User: How does a small helical binder cover exposed tryptophans while also satisfying the polar and charged groups around them? That is the problem at this site on a Paenibacillus chitinase N-terminal domain-containing protein.

Target: MTNAYGTTTCQPLTVKVTDPNPGKPVLSHNNWSGDGTYQVKMSVWWGTNGNVYRLYENGVLIDTQTLAVRTPDAQTAVTSISGRAPGTYVYRAELANASGVTSSAEITVKVK

Starting binder: LSSLFSSLFDPDEREIFRQQARGMRDEFRDAASGKVSGPPTPRQLRAMLDDYLELVRDGLEHALRRRARALAQQ

This is the structural model for those sequences.
Amino acid sequence: MTNAYGTTTCQPLTVKVTDPNPGKPVLSHNNWSGDGTYQVKMSVWWGTNGNVYRLYENGVLIDTQTLAVRTPDAQTAVTSISGRAPGTYVYRAELANASGVTSSAEITVKVK
Amino acid sequence: LSSLFSSLFDPDEREIFRQQARGMRDEFRDAASGKVSGPPTPRQLRAMLDDYLELVRDGLEHALRRRARALAQQ
């Protein structure tokens, strides 16, 4: 806003108020049988949607998706996992929009 | 109800439910602290509940299939 009021000291400019950072994604999974084939689901129930979703497994980026933005509706994304050997797999997601990036809490999937 | 869950699900399966439950609790806490814009709307709360109910349905179907297989092997 180039609307100069003279005495308004914190009115910088035409900075357009943009969307907030994305809502915090919540991860879940469905490895019920423990066999290493499952899905990891990212959900944002409230807060701003993101347009990029990234999933990290044990610190390694394994999936990137472009998402449709329909704020304020809930947003989900699913990553299909297969062929995992027995072990422990730690997942963390990032959800990004033009304003920033919000990380999920980690979840752990155990494969037998 | 918690006794039923213990009898239907092993510890690893119960952890699947607890992971989502913790996520739900944390998001309610963040909303109450003002970290998100405004309180959740009924539509947003419904979406959260639907995700949890889907997880519950999938888990129950898995547990019932496991039980059916065990009975067929007797």

Model: It needs nonpolar surface against the rings and well-placed polar partners nearby. All structures and binding outcomes here are computed predictions, not measurements.

User: The first trial is Ser37→Pro, at a binder loop position with no steady target contact. Can you tell me whether affinity improves?

Model: No, predicted affinity is steady. Proline makes no lasting contact either, so the starting binder remains the best design so far.

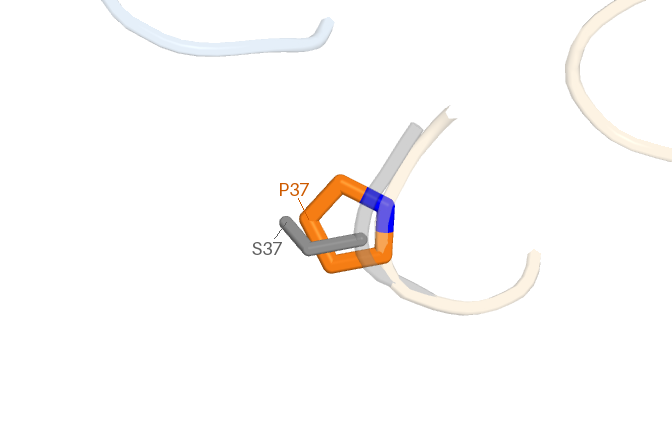
Ser37→Pro, with the old side chain gray and the new one orange; target residues, blue in close-ups, are too distant to appear. Here and below, any dashes link polar atoms that lie close in one sampled model; the text counts only contacts that most of the models share.

User: Glu54, in helix 3, forms a salt bridge with target Lys41. Is binding gained or reduced with Glu54→Leu?

Model: Neither; modelled binding is about unchanged. Leucine only grazes Lys41, suggesting that this bridge is dispensable. Glu54 stays.

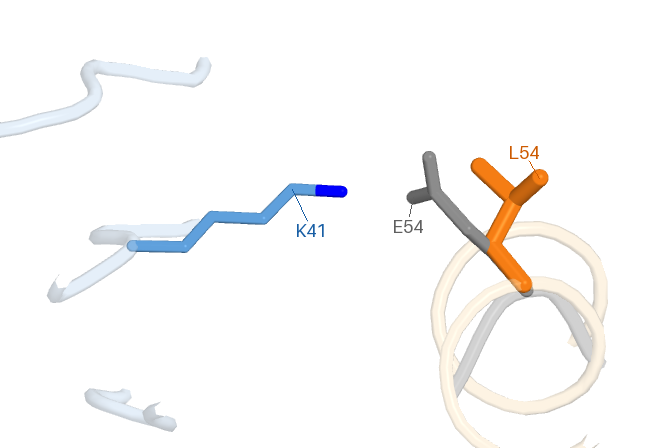
Glu54→Leu beside target Lys41.

User: Glu13, in helix 2, rests against target Trp32, which Asp58, in helix 3, hardly reaches. Are Glu13→Val and Asp58→Phe tolerated together?

Model: No, predicted affinity falls sharply, and both are dropped. Each new residue contacts Trp32, but binder Gln19 loses target His29 and Ile107, and binder Phe28 loses target Trp46. The pair may shift how the helices sit.

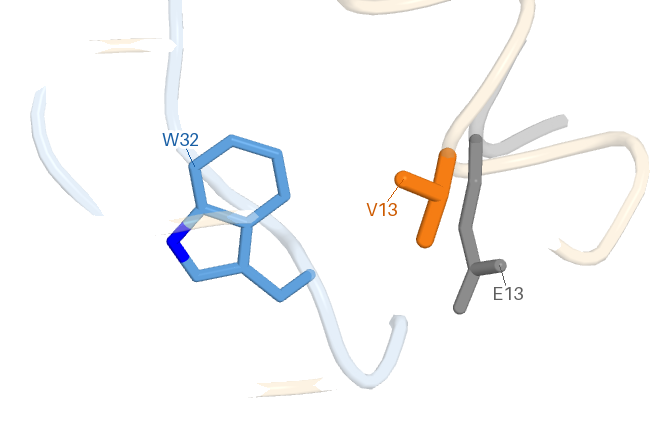
Glu13→Val beside target Trp32.

User: Met24, in helix 2, lies against target Trp45, and Arg43, in helix 3, pairs with target Asp73. Would Met24→Val with Arg43→His mature affinity?

Model: No, the pair erodes predicted affinity and is discarded. Valine still meets Trp45, while histidine scarcely reaches Asp73. The lost salt bridge or valine's poorer fit in a helix could be responsible.

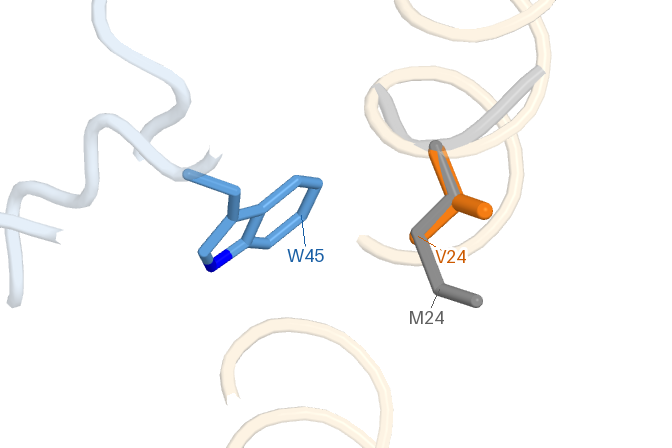
Met24→Val beside target Trp45.

User: In helix 2, Phe17 contacts target Trp32. Gln19 touches target Ile107 and hydrogen-bonds to His29 and the Thr108 backbone. Phe17→Tyr with Gln19→Asn: keep, cut, or indifferent?

Model: Cut; modelled binding worsens. Tyrosine retains Trp32, but asparagine retains only Ile107, and binder Gln20 loses its bond to target Ser28. Asparagine may be too short, though neither mutation is tested alone.

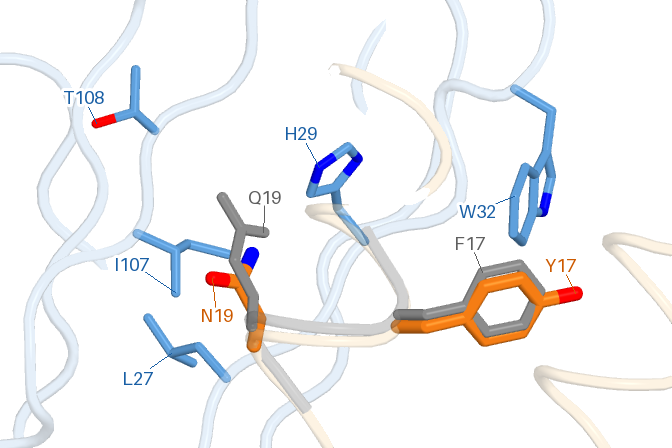
Phe17→Tyr and Gln19→Asn near target His29, Trp32, Ile107 and Thr108.

User: Loop residue Pro40 touches target Trp46. Asp51, in helix 3, forms a salt bridge with target Lys41 and hydrogen-bonds to Ser43 and Trp45. What's the verdict on Pro40→Leu with Asp51→Trp?

Model: Unfavorable, with weaker predicted binding, so neither is kept. Leucine still touches Trp46. The new tryptophan lies against target Val26, Ser28 and Trp45 and bonds to Ser28, but aspartate's polar links disappear.

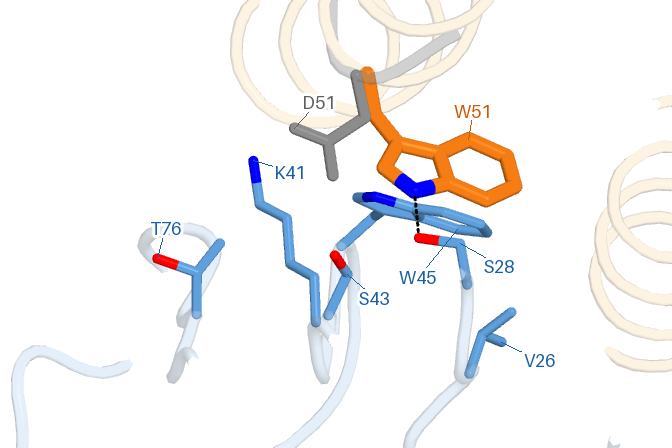
Asp51→Trp among target Val26, Ser28, Lys41, Ser43 and Trp45.

User: Does Pro40→Leu alone, replacing that proline against target Trp46, improve affinity?

Model: No, computed affinity is steady, and proline stays. Leucine preserves the contact, which points to Asp51→Trp as the likely cost in the previous trial.

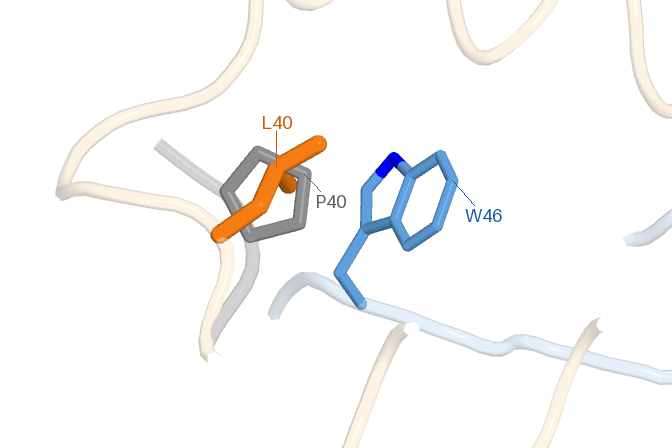
Pro40→Leu beside target Trp46.

User: Asp58 only brushes target Trp32. Is binding gained or reduced with Asp58→Glu?

Model: Neither, in the prediction. The longer side chain settles against Trp32, but that apparently adds little, and it is not adopted.

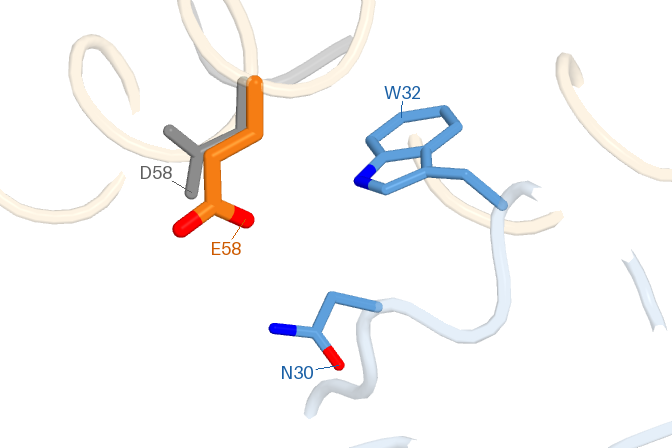
Asp58→Glu near target Asn30 and Trp32.

User: Gln20, in helix 2, hydrogen-bonds to target Ser28. Is Gln20→Arg tolerated?

Model: No, predicted affinity drops, so it is rejected. Arginine keeps that bond and reaches target Trp45, while binder Gln44 loses Trp45 and Gln19 loses target His29. A long, positive side chain may sit poorly near target Lys41.

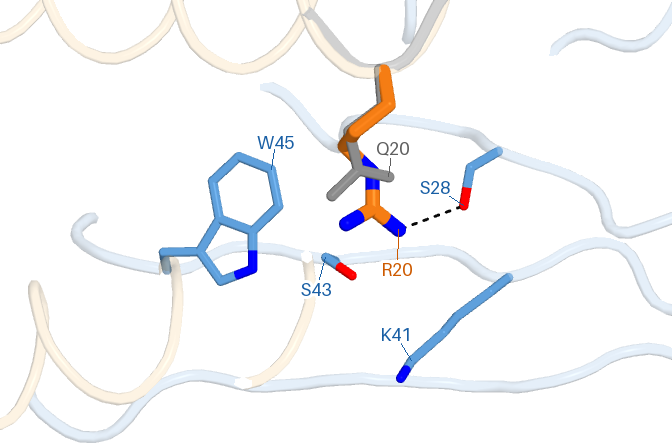
Gln20→Arg among target Ser28, Lys41, Ser43 and Trp45.

User: Would Gln20→Phe, at the same partner of target Ser28, be affinity-maturing?

Model: No, modelled affinity stays flat, and the starting binder remains the best design so far. The ring lies against target Ser28 and Trp45, perhaps offsetting the lost hydrogen bond. Bulk alone therefore seems unlikely to explain the arginine result.

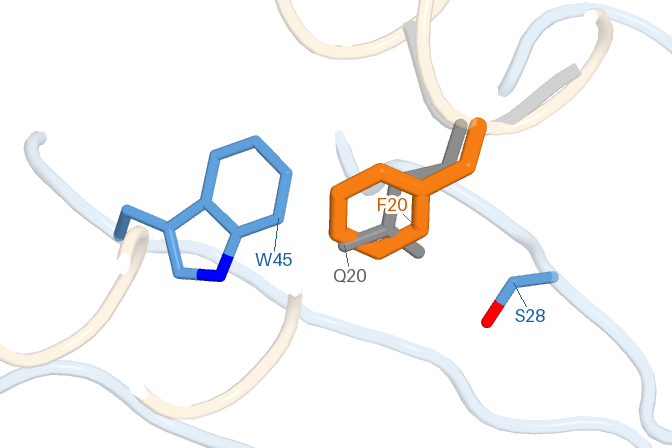
Gln20→Phe beside target Ser28 and Trp45.

User: Met48, in helix 3, contacts target Trp45 and Trp46. What's your call on Met48→Ile?

Model: Cut; predicted binding worsens. Isoleucine touches the same rings, so the contacts don't explain it. Branching near the backbone may give a poorer fit.

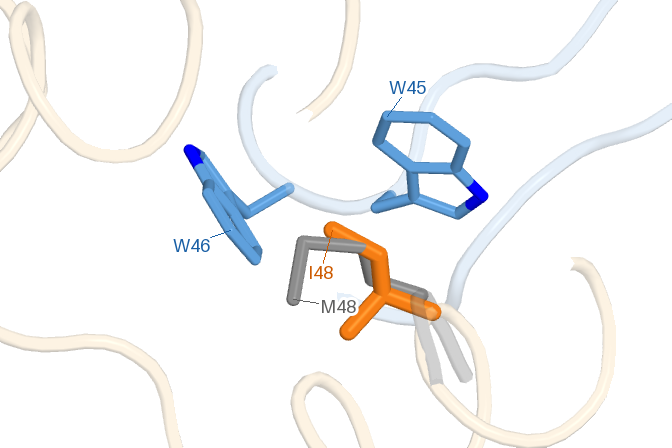
Met48→Ile against target Trp45 and Trp46.

User: What's the verdict on Gln20→Asn, shortening the residue that bonds to target Ser28?

Model: Favorable: predicted binding improves, making this the best design so far. Asparagine rests on Ser28 and hydrogen-bonds to the target's His29 backbone, which plausibly suits a short amide. Binder Glu27 and Ala31 gain contact with target Trp46, although Phe28 loses it, and binder Asp10 and Gln19 lose their links to target Lys112 and His29, respectively.

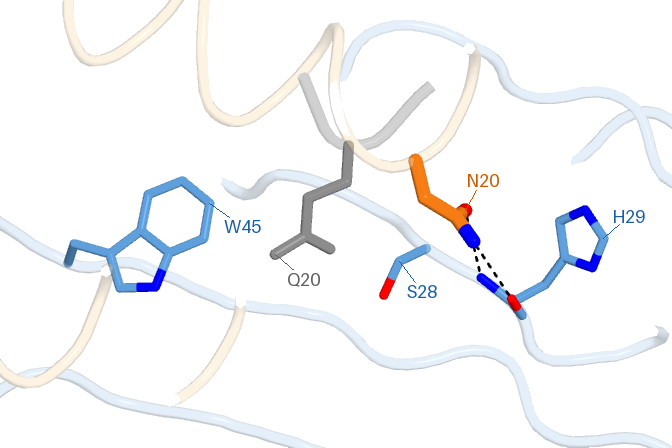
Gln20→Asn near target Ser28, His29 and Trp45.

User: In this design, Asp12 in helix 2 forms a salt bridge with target Lys112, and Leu55 in helix 3 touches target Trp32. Does Asp12→Asn with Leu55→Lys improve affinity?

Model: No, predicted affinity is steady, so neither is carried forward. Asparagine bonds to the target backbone at Asn31 and Trp32, while lysine contacts target Ser28 and approaches the like-charged Lys41. Gains and losses may cancel.

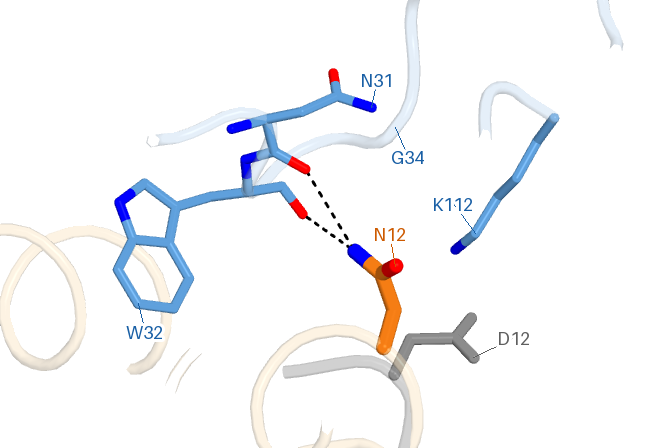
Asp12→Asn near target Asn31, Trp32 and Lys112.

User: Glu27, in helix 2, touches target Lys24, Val26 and Trp45 and hydrogen-bonds to Trp46. Met48 meets both those tryptophans. Is binding gained or reduced with Glu27→Ala plus Met48→Phe?

Model: Gained, by prediction, and both join Asn20 in the best design so far. Both new residues contact Trp45 and Trp46, and Ala27's backbone bonds to Trp46. Binder Phe28 regains Trp46, while Asp51 loses target Ser43. A small residue and an aromatic one may fit the rings more snugly, but their contributions cannot be separated.

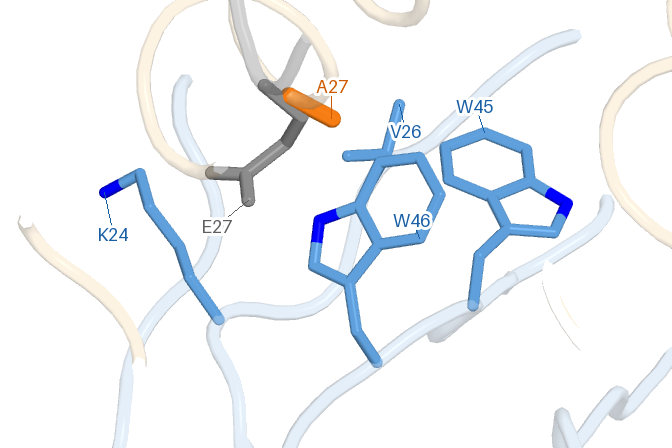
Glu27→Ala near target Lys24, Val26, Trp45 and Trp46.

User: Pro11, in helix 2, and Leu71, in helix 3, make no lasting target contact. Are Pro11→Asp and Leu71→Ala tolerated?

Model: Yes, with computed affinity about unchanged. Neither replacement engages the target, and neither is adopted.

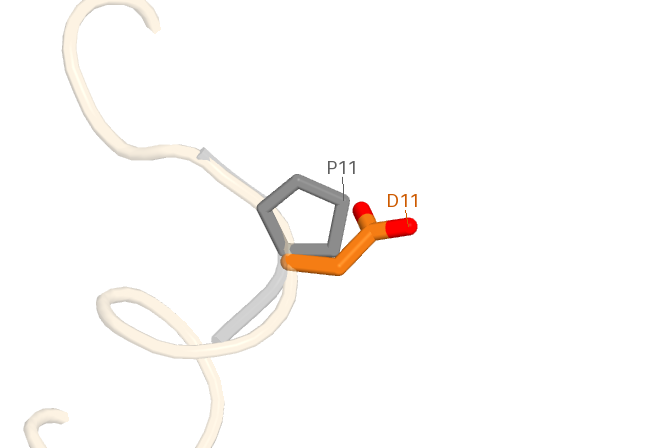
Pro11→Asp, with no target residue close enough to draw.

User: Ile16, in helix 2, lies against target His29 and Trp32. Gln19 touches target Ile107 and bonds to the Thr108 backbone. Would Ile16→Arg with Gln19→Asn mature affinity?

Model: No, the pair erodes predicted affinity and is dropped. Arginine still touches Trp32 and bonds to the target backbone there and at Asn31, but brings positive charge near target Lys112. Asparagine hardly reaches Ile107 or Thr108. Repulsion, lost reach or both could be responsible.

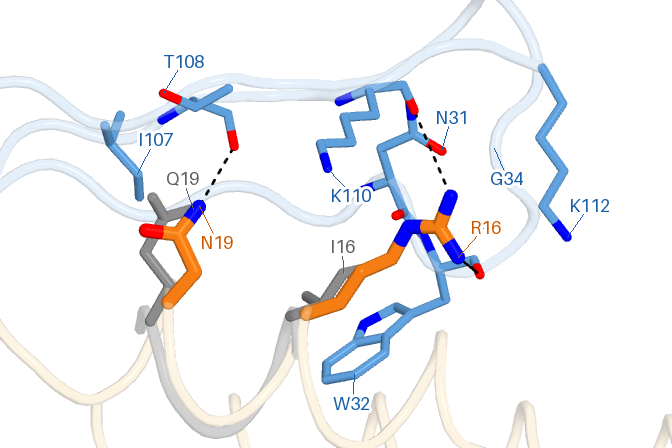
Ile16→Arg and Gln19→Asn near target Asn31, Trp32, Ile107, Thr108 and Lys112.

User: Asp51 now pairs with target Lys41 and both touches and hydrogen-bonds to Trp45. Asp51→Tyr: keep, cut, or indifferent?

Model: Cut; modelled binding worsens. Tyrosine contacts target Ser28 and Trp45 but gives up the polar links, and binder Met24 and Phe28 lose their tryptophan contacts. As with tryptophan here, a large ring seems a poor substitute for the carboxylate.

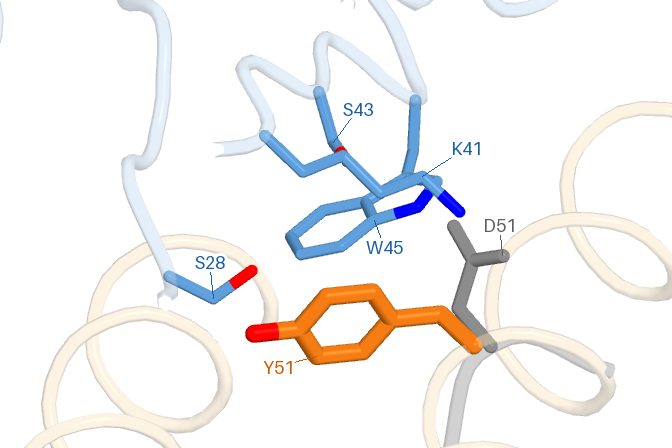
Asp51→Tyr among target Ser28, Lys41, Ser43 and Trp45.

User: Which design is best overall, and what does this target want?

Model: The best carries Gln20→Asn, Glu27→Ala and Met48→Phe. It is predicted to bind better than the start, with a confidently modelled interface.

Final binder: LSSLFSSLFDPDEREIFRQNARGMRDAFRDAASGKVSGPPTPRQLRAFLDDYLELVRDGLEHALRRRARALAQQ

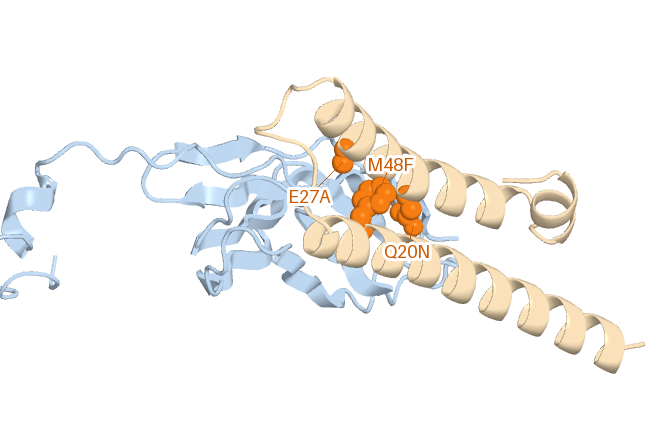
The final complex, with the target pale blue, the binder pale orange and the changed side chains as orange spheres.

The predictions favor mostly nonpolar cover for the target's tryptophans. Binder Met24, Phe28 and the Ala27 and Phe48 pair surround Trp45 and Trp46, while Ile16, Phe17 and Leu55 help cover Trp32. They also favor specific polar partners: a short amide at binder position 20 for the target's His29 backbone, aspartate at 51 for target Lys41 and Trp45, and probably glutamine's reach at 19. Binder positions 37, 40 and 54 appear more forgiving.

They disfavor arginine at 20, isoleucine at 48 and large aromatics at 51. Val13 with Phe58 is especially costly, and Val24 with His43 and both pairs containing Asn19 also weaken predicted binding. Simply adding contact with a tryptophan does not reliably help.